# Designing a nanobody against an NADPH-dependent FMN reductase

Target, from Comamonadaceae: MQIVPLDDIPSYNADLDGEAPPEPVARLKSAVAGADGLVLCSPEYNYGMPGVLKNAIDWASRPGFASPLKGKPALIMTASPGTAGGVRAQAQIRDALAATLARPLVRQHVAIANVASRIQDGRLVDAPTLDFIRAALEELLDEIALLAGARLNPSASPR

Starting nanobody, numbered sequentially: QVQLQESGGGLVQAGGSLRLSCAASGRISDDYVMGWFRKAPGKEREFVAAIDDGLDSIYYADSVKGRFAFSRDNAKNTVYLQMNSLKPEDTAVYYCVAIKIVIIGVPGFNRPLYWGQGTQVTVSS

Co-folded model of the target and the binder:
Amino acid sequence: MQIVPLDDIPSYNADLDGEAPPEPVARLKSAVAGADGLVLCSPEYNYGMPGVLKNAIDWASRPGFASPLKGKPALIMTASPGTAGGVRAQAQIRDALAATLARPLVRQHVAIANVASRIQDGRLVDAPTLDFIRAALEELLDEIALLAGARLNPSASPR
Amino acid sequence: QVQLQESGGGLVQAGGSLRLSCAASGRISDDYVMGWFRKAPGKEREFVAAIDDGLDSIYYADSVKGRFAFSRDNAKNTVYLQMNSLKPEDTAVYYCVAIKIVIIGVPGFNRPLYWGQGTQVTVSS
Repeated sequence: MQIVPLDDIPSYNADLDGEAPPEPVARLKSAVAGADGLVLCSPEYNYGMPGVLKNAIDWASRPGFASPLKGKPALIMTASPGTAGGVRAQAQIRDALAATLARPLVRQHVAIANVASRIQDGRLVDAPTLDFIRAALEELLDEIALLAGARLNPSASPR
Repeated sequence: QVQLQESGGGLVQAGGSLRLSCAASGRISDDYVMGWFRKAPGKEREFVAAIDDGLDSIYYADSVKGRFAFSRDNAKNTVYLQMNSLKPEDTAVYYCVAIKIVIIGVPGFNRPLYWGQGTQVTVSS
């Protein structure tokens, strides 16, 4: 799996959204276009998604209705130190992806509560949480395969 | 440009074993998840197993856990699926695929939440 850095992506600005977008934006859009599926990893800030994530979605959603996000299967993962696990960020990210015509997975949300207590030496060590994440990734792989169904079926469809 | 070539299929009795091979011709980067899918007559295609060397993670469908195992030979640019304790319901055409997954992580969370369990081996003097 490839991580796309968000640190150097400028704030969305329609004046910058032309035939030659900023290089970090072009890199983001190229990575999304070439992906068979996405994983969005986010904390919850102020009852929502962080501004840097929304900014990446705003850029990657261009051009409207023809963006590299269109039709892209996506798994949303949120975490918080509190008991809710970023459920409000989950809702906002899902709404934003739906507006871009992406395909956020329909499943039990990966919203990791009390995340600080599940980390040891900078690693997630909680076995039930790791198993839950693995199951979610397997569902993403399965969704990718469904969308590619005709290519994986050895018999040609009649139409 | 990557071309994939499956081999190792055949006829085996229930309880037997087979090893499938998937040889790649061309560059495979750590960006790819290598996987196996299967299609049985009259059934939907189903996920079998996948490996992501970039995250040191292996994924299995529940129906094959404990019976099937991934391995790889980096020198031959090949991945293997060892299929043990085979059942009649494993009868299918098996497909090798290369899948590209992109992680969009917020800074400070852009390292995945440690995809799967790793076994840390620490060697001390």

All structures and binding effects here are computed, not measured.

## Mutant 1

Problem: In the binder's CDR3 loop, Lys100 touches target Ala35, Ile104 meets target Leu6, and Val106 nestles against target Pro43, Val52 and Leu53. What are p.Lys100Arg, p.Ile104Leu and p.Val106Ala likely to do to binding?

Solution: Likely diminish it greatly. No reliable complex emerges; alanine may underfill the valine's hydrophobic site.

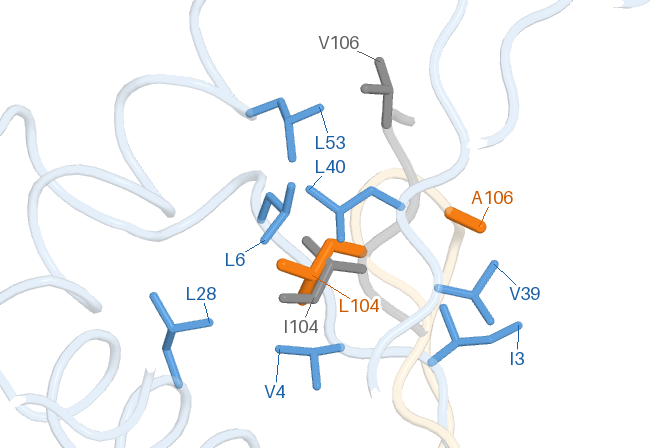
Changes p.Ile104Leu and p.Val106Ala near target Leu6 and Leu53, with old side chains gray, new ones orange and target residues blue. Each close-up shows one of several predicted models, with close polar atoms joined by dashes; the description keeps to bonds found in a majority of the models.

## Mutant 2

Problem: Binder Ile104 touches target Leu6, Phe109 touches target Pro43, and Ile58 has no steady partner. Which should bind more tightly, the starting design or its p.Ile58Phe, p.Ile104Pro, p.Phe109Leu mutant?

Solution: The starting design, by a wide predicted margin. The mutant cannot be placed confidently, perhaps because proline disrupts position 104's backbone hydrogen bonding with target Val39 and Cys41.

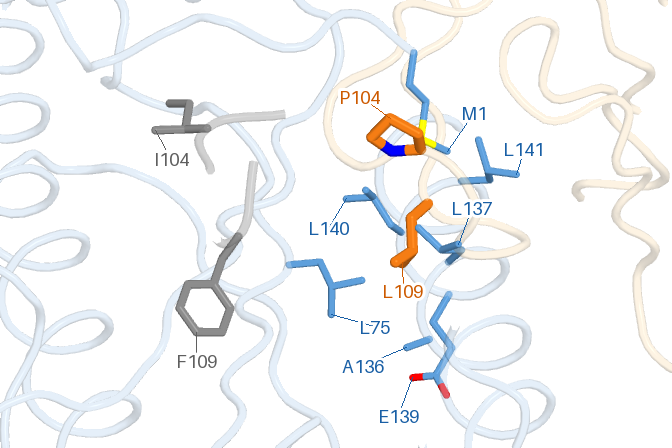
Changes p.Ile104Pro and p.Phe109Leu, overlaid on the earlier pose, with target Leu137 and Leu140.

## Mutant 3

Problem: Binder Tyr59 contacts target Leu137, Val102 target Val4 and Leu38, and Asn110 target Ile3. Is predicted binding lower or higher after p.Tyr59Pro, p.Val102Glu and p.Asn110Leu?

Solution: Much lower, with no dependable modelled complex. Burying glutamate among nonpolar residues is one plausible cost.

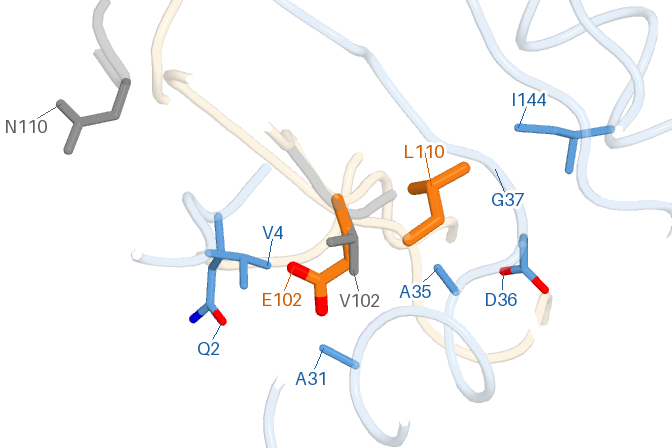
Changes p.Val102Glu and p.Asn110Leu with target Val4 and Ala35.

## Mutant 4

Problem: Binder Ile104 touches target Leu6, Gly105 only grazes it, and Gly54 lacks steady contacts. Would p.Gly54Tyr, p.Ile104Leu and p.Gly105Val alter binding?

Solution: Yes, predicted binding strengthens, and this becomes the current lead. In a shifted pose, Tyr54 covers target Met1 and Ile3, Leu104 adds target Val4 and Leu40, and Val105 meets target Ile3 while backbone-bonding to Val4. Together they probably bury more hydrophobic surface.

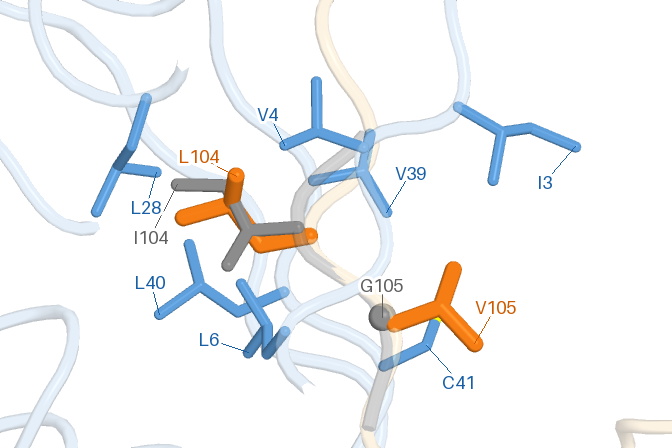
Changes p.Ile104Leu and p.Gly105Val near target Ile3, Val4 and Leu40.

## Mutant 5

Problem: Binder Lys100 contacts target Gln2 and Ala35, while Ile28 and Ile58 lack steady partners. What are p.Ile28Thr, p.Ile58Thr and p.Lys100Arg likely to do to binding?

Solution: Likely nothing. Arg100 keeps lysine's hydrogen bonds and adds only target Gly34, suggesting that either long basic residue fits.

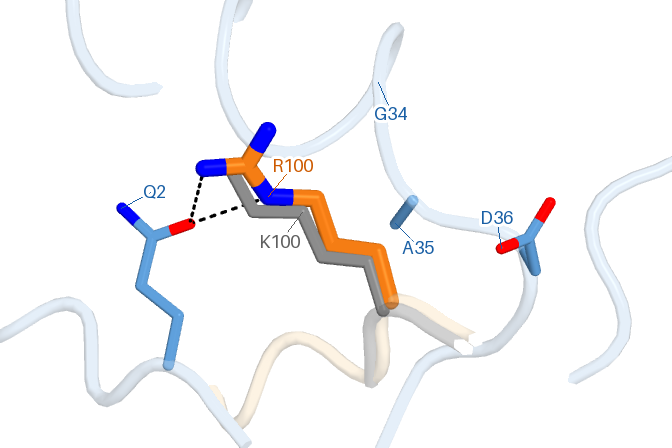
Change p.Lys100Arg beside target Gln2 and Gly34.

## Mutant 6

Problem: Binder Asp31 touches target Gln2, Tyr54 target Met1 and Ile3, and Leu104 target Val4, Leu6 and Leu40. Compare the p.Asp31Lys, p.Tyr54Lys, p.Leu104Phe mutant with the current lead: which should bind more tightly?

Solution: Neither; they are predicted to be equivalent, so the lead stays. Phe104 also reaches target Leu28, Val32 and Leu53, while Lys54 loses target Ile3. These effects may cancel.

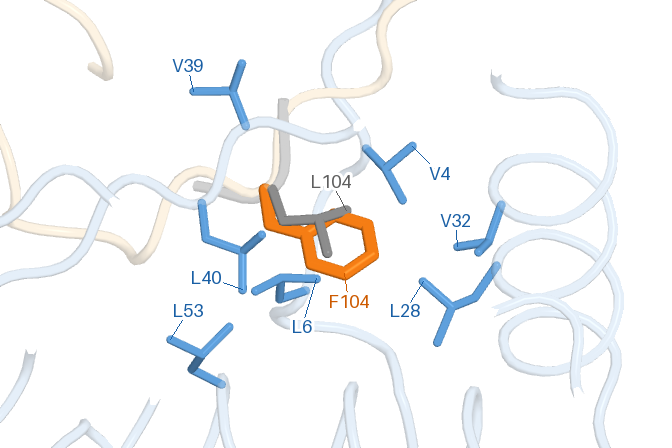
Change p.Leu104Phe among target Leu28, Val32 and Leu53.

## Mutant 7

Problem: Binder Asp31 and Asp52 contact target Met1, and Lys100 hydrogen-bonds to target Gln2. Is binding lower or higher after p.Asp31Ser, p.Asp52Tyr and p.Lys100Ser?

Solution: Far lower in the prediction, which yields no trustworthy pose. Tyrosine might crowd the target's N-terminus, or Ser100 may lack lysine's reach.

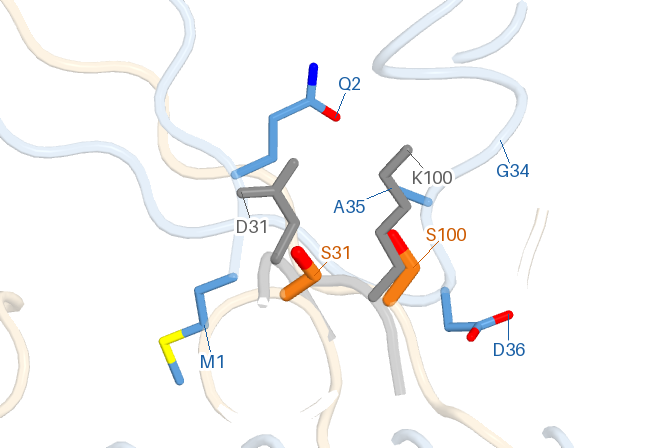
Changes p.Lys100Ser and p.Asp31Ser near target Met1 and Gln2.

## Mutant 8

Problem: Binder Ile99 rests against target Leu141 and Ile144, Val105 meets target Ile3, and Leu113 skims target Gly122. Would p.Ile99Thr, p.Val105Ile and p.Leu113Ile leave binding any different?

Solution: Yes, it is predicted to be much weaker. Thr99 loses target Leu141, and Ile105 gains target Cys41 but drops the backbone bond to Val4. Polar threonine probably suits the target's hydrophobic helix face poorly.

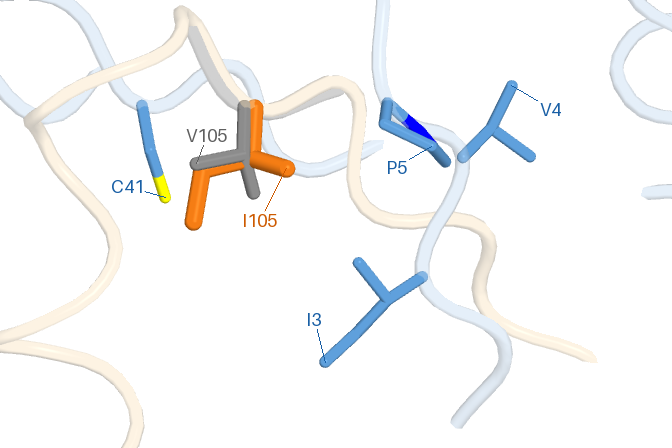
Change p.Val105Ile near target Ile3, Val4 and Cys41.

## Mutant 9

Problem: Binder Asp52 and Ile103 both touch target Met1, and Ile99 touches target Leu141. What are p.Asp52Asn, p.Ile99Val and p.Ile103Thr likely to do to binding?

Solution: Likely diminish it. Val99 no longer reaches target Leu141, and Thr103 loses target Met1, which Asn52 merely brushes. Smaller side chains seem to loosen the packing.

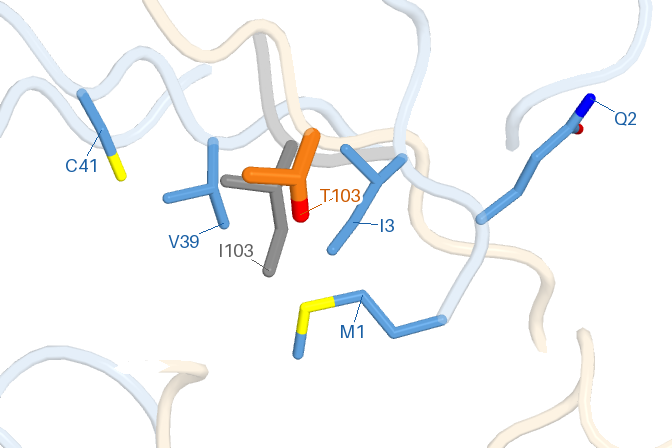
Change p.Ile103Thr near target Met1, Ile3 and Val39.

## Mutant 10

Problem: Binder Asp30 and Tyr32 graze target Met1, and Ser57 hydrogen-bonds to target Arg134. Which should bind more tightly, the current lead or its p.Asp30Trp, p.Tyr32Val, p.Ser57Tyr mutant?

Solution: Neither; predicted binding is similar, and the lead stays. Tyr57 lies against target Arg134, apparently a fair trade for the hydrogen bond, while Trp30 and Val32 remain peripheral.

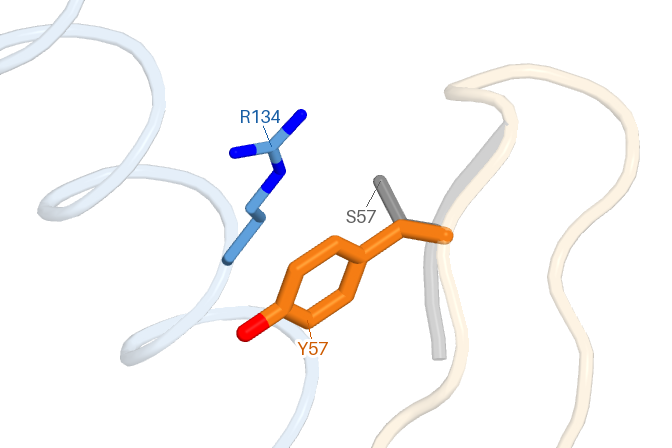
Change p.Ser57Tyr beside target Arg134.

## Mutant 11

Problem: Binder Asp52 touches target Met1, Asp30 skims it, and Leu104 sits among target Val4, Leu6 and Leu40. Is binding lower or higher after p.Asp30Glu, p.Asp52Asn and p.Leu104Ala?

Solution: Predicted binding is far lower, and the pose is uncertain. Alanine probably leaves a cavity that isoleucine, leucine or phenylalanine can fill.

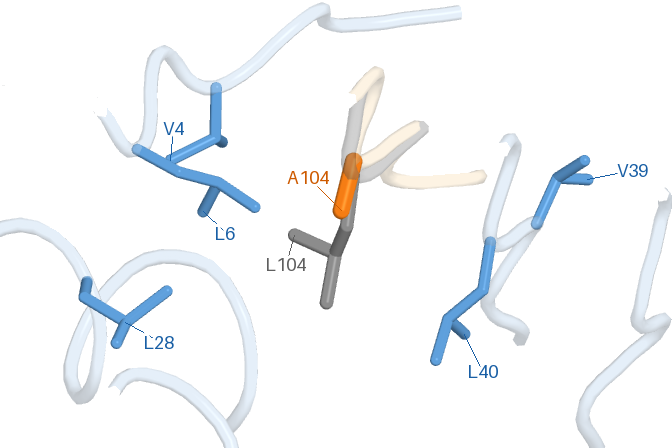
Change p.Leu104Ala near target Val4, Leu6 and Leu40.

## Mutant 12

Problem: Binder Ala98 brushes target Asp36, Val102 contacts target Ala31 and Ala35, and Leu104 meets target Leu40. Would p.Ala98His, p.Val102Phe and p.Leu104Phe alter binding?

Solution: Yes, predicted binding falls sharply, with no reliable complex. Mutant 6 tolerates Phe104, so crowding from Phe102 or His98 is the likelier cause.

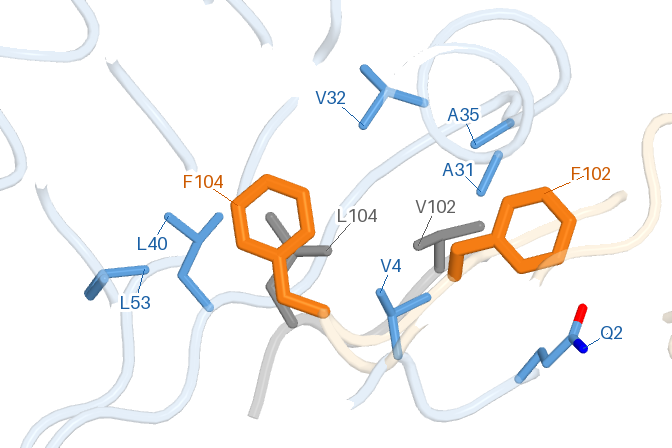
Changes p.Val102Phe and p.Leu104Phe near target Ala31, Ala35 and Leu40.

## Mutant 13

Problem: Binder Ile101 contacts target Leu140 and Ile144, Val105 backbone-bonds to target Val4, and Tyr114 has no steady partner. What are p.Ile101Leu, p.Val105Pro and p.Tyr114Asp likely to do to binding?

Solution: Likely reduce it severely. Asp114 meets target Arg123, but Leu101 loses both helix contacts and Pro105 loses the backbone bond. Leucine's different branching and proline's missing amide hydrogen may both matter.

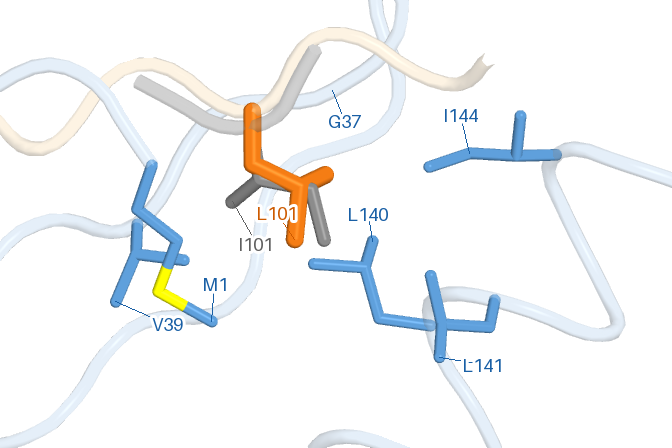
Change p.Ile101Leu near target Leu140 and Ile144.

## Mutant 14

Problem: Binder Lys100 hydrogen-bonds to target Gln2, while Ile28 and Pro112 make no lasting contacts. Compare the p.Ile28Thr, p.Lys100Arg, p.Pro112Ile mutant with the current lead: which should bind more tightly?

Solution: The mutant is predicted to, and becomes the current lead. Arg100 keeps the bond, binder Ile112 reaches target Cys41 and Met77, and its neighbors gain contacts too. The other two changes appear in neutral mutant 5, so the new hydrophobic packing is the probable explanation.

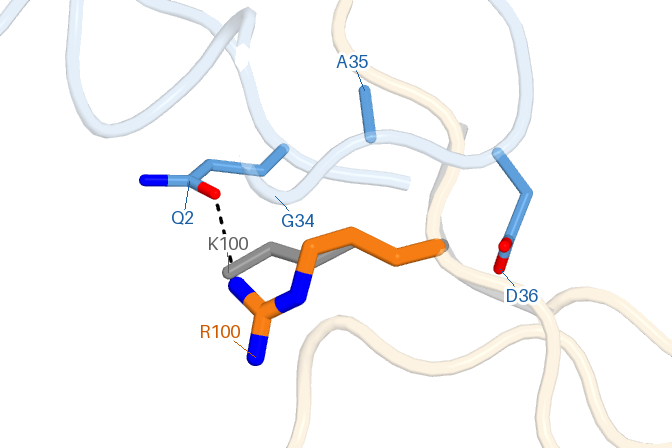
Change p.Lys100Arg beside target Gln2 and Asp36.

## Mutant 15

Problem: Binder Ile99 touches target Leu141, Arg100 target Gln2, and Val106 target Val52 and Leu53. Is binding lower or higher after p.Ile99Ala, p.Arg100Lys and p.Val106Leu?

Solution: Much lower, as modelled. All those contacts disappear, along with position 106's backbone bond to target Cys41. Earlier leads carry Lys100, suggesting that Ala99 is too small or Leu106 fits poorly.

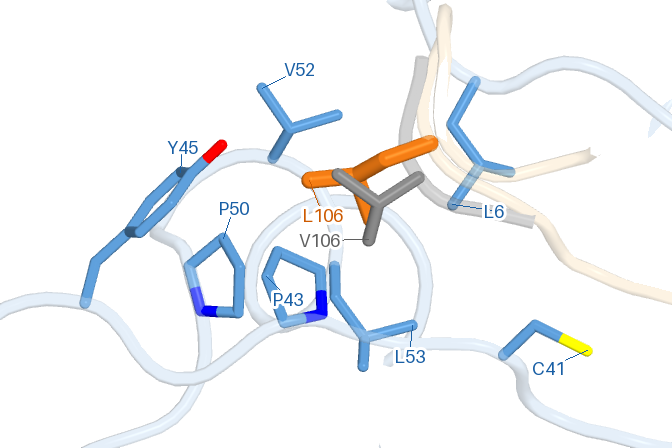
Change p.Val106Leu near target Cys41, Val52 and Leu53.

## Mutant 16

Problem: Binder Tyr59 lies along target Arg134, Leu137, Glu138 and Leu141, while Asp30 and Ile58 lack steady contacts. Would p.Asp30Ser, p.Ile58Thr and p.Tyr59Phe leave binding any different?

Solution: Yes, it is predicted to be stronger, and all three are kept. Phe59 retains the same partners, Ser30 and Thr58 only graze the target, and binder Ile101 gains target Leu141. These small differences do not clearly explain the gain.

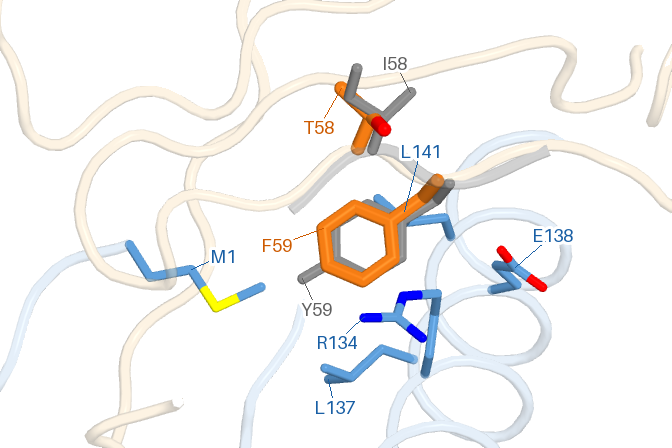
Changes p.Tyr59Phe and p.Ile58Thr near target Arg134 and Leu137.

## What this target wants

Mutant 16, which inherits the changes of mutants 4 and 14, is the best design, with predicted binding far above the start.

Final sequence: QVQLQESGGGLVQAGGSLRLSCAASGRTSSDYVMGWFRKAPGKEREFVAAIDDYLDSTFYADSVKGRFAFSRDNAKNTVYLQMNSLKPEDTAVYYCVAIRIVILVVPGFNRILYWGQGTQVTVSS

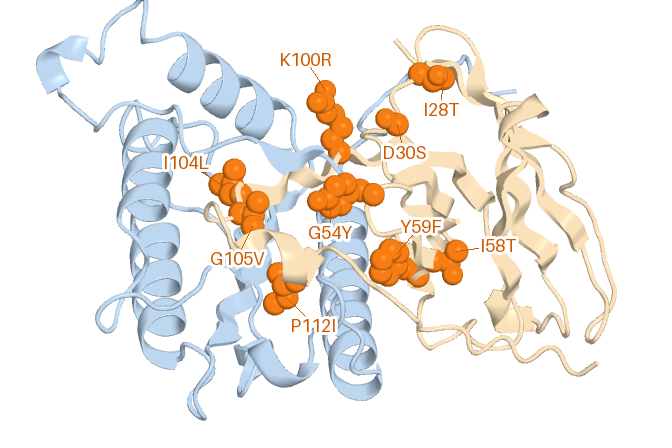
The final complex, with the target pale blue, the binder pale orange and side chains that differ from the start as orange spheres.

The predictions favor a CDR3 whose residues 100–106 pair like a β-strand with the backbone of target Gln2, Val4, Gly37, Val39 and Cys41. Its side chains are mostly hydrophobic and matched to their sites: isoleucine at 99 and 101 against the target helix, isoleucine at 103 by the target's N-terminus, compact valines at 102, 105 and 106, and a large nonpolar residue at 104. Position 100 accepts lysine or arginine.

Around this core, the favored designs carry aromatic residues at binder positions 54 and 59 and isoleucine at 112, which finally rests against the target's own Ile112.

The predictions discourage proline within the strand, charge or bulk at 102, smaller residues at 99 or 104, and resizing Val106. Because every mutant combines changes, each of these preferences remains an inference.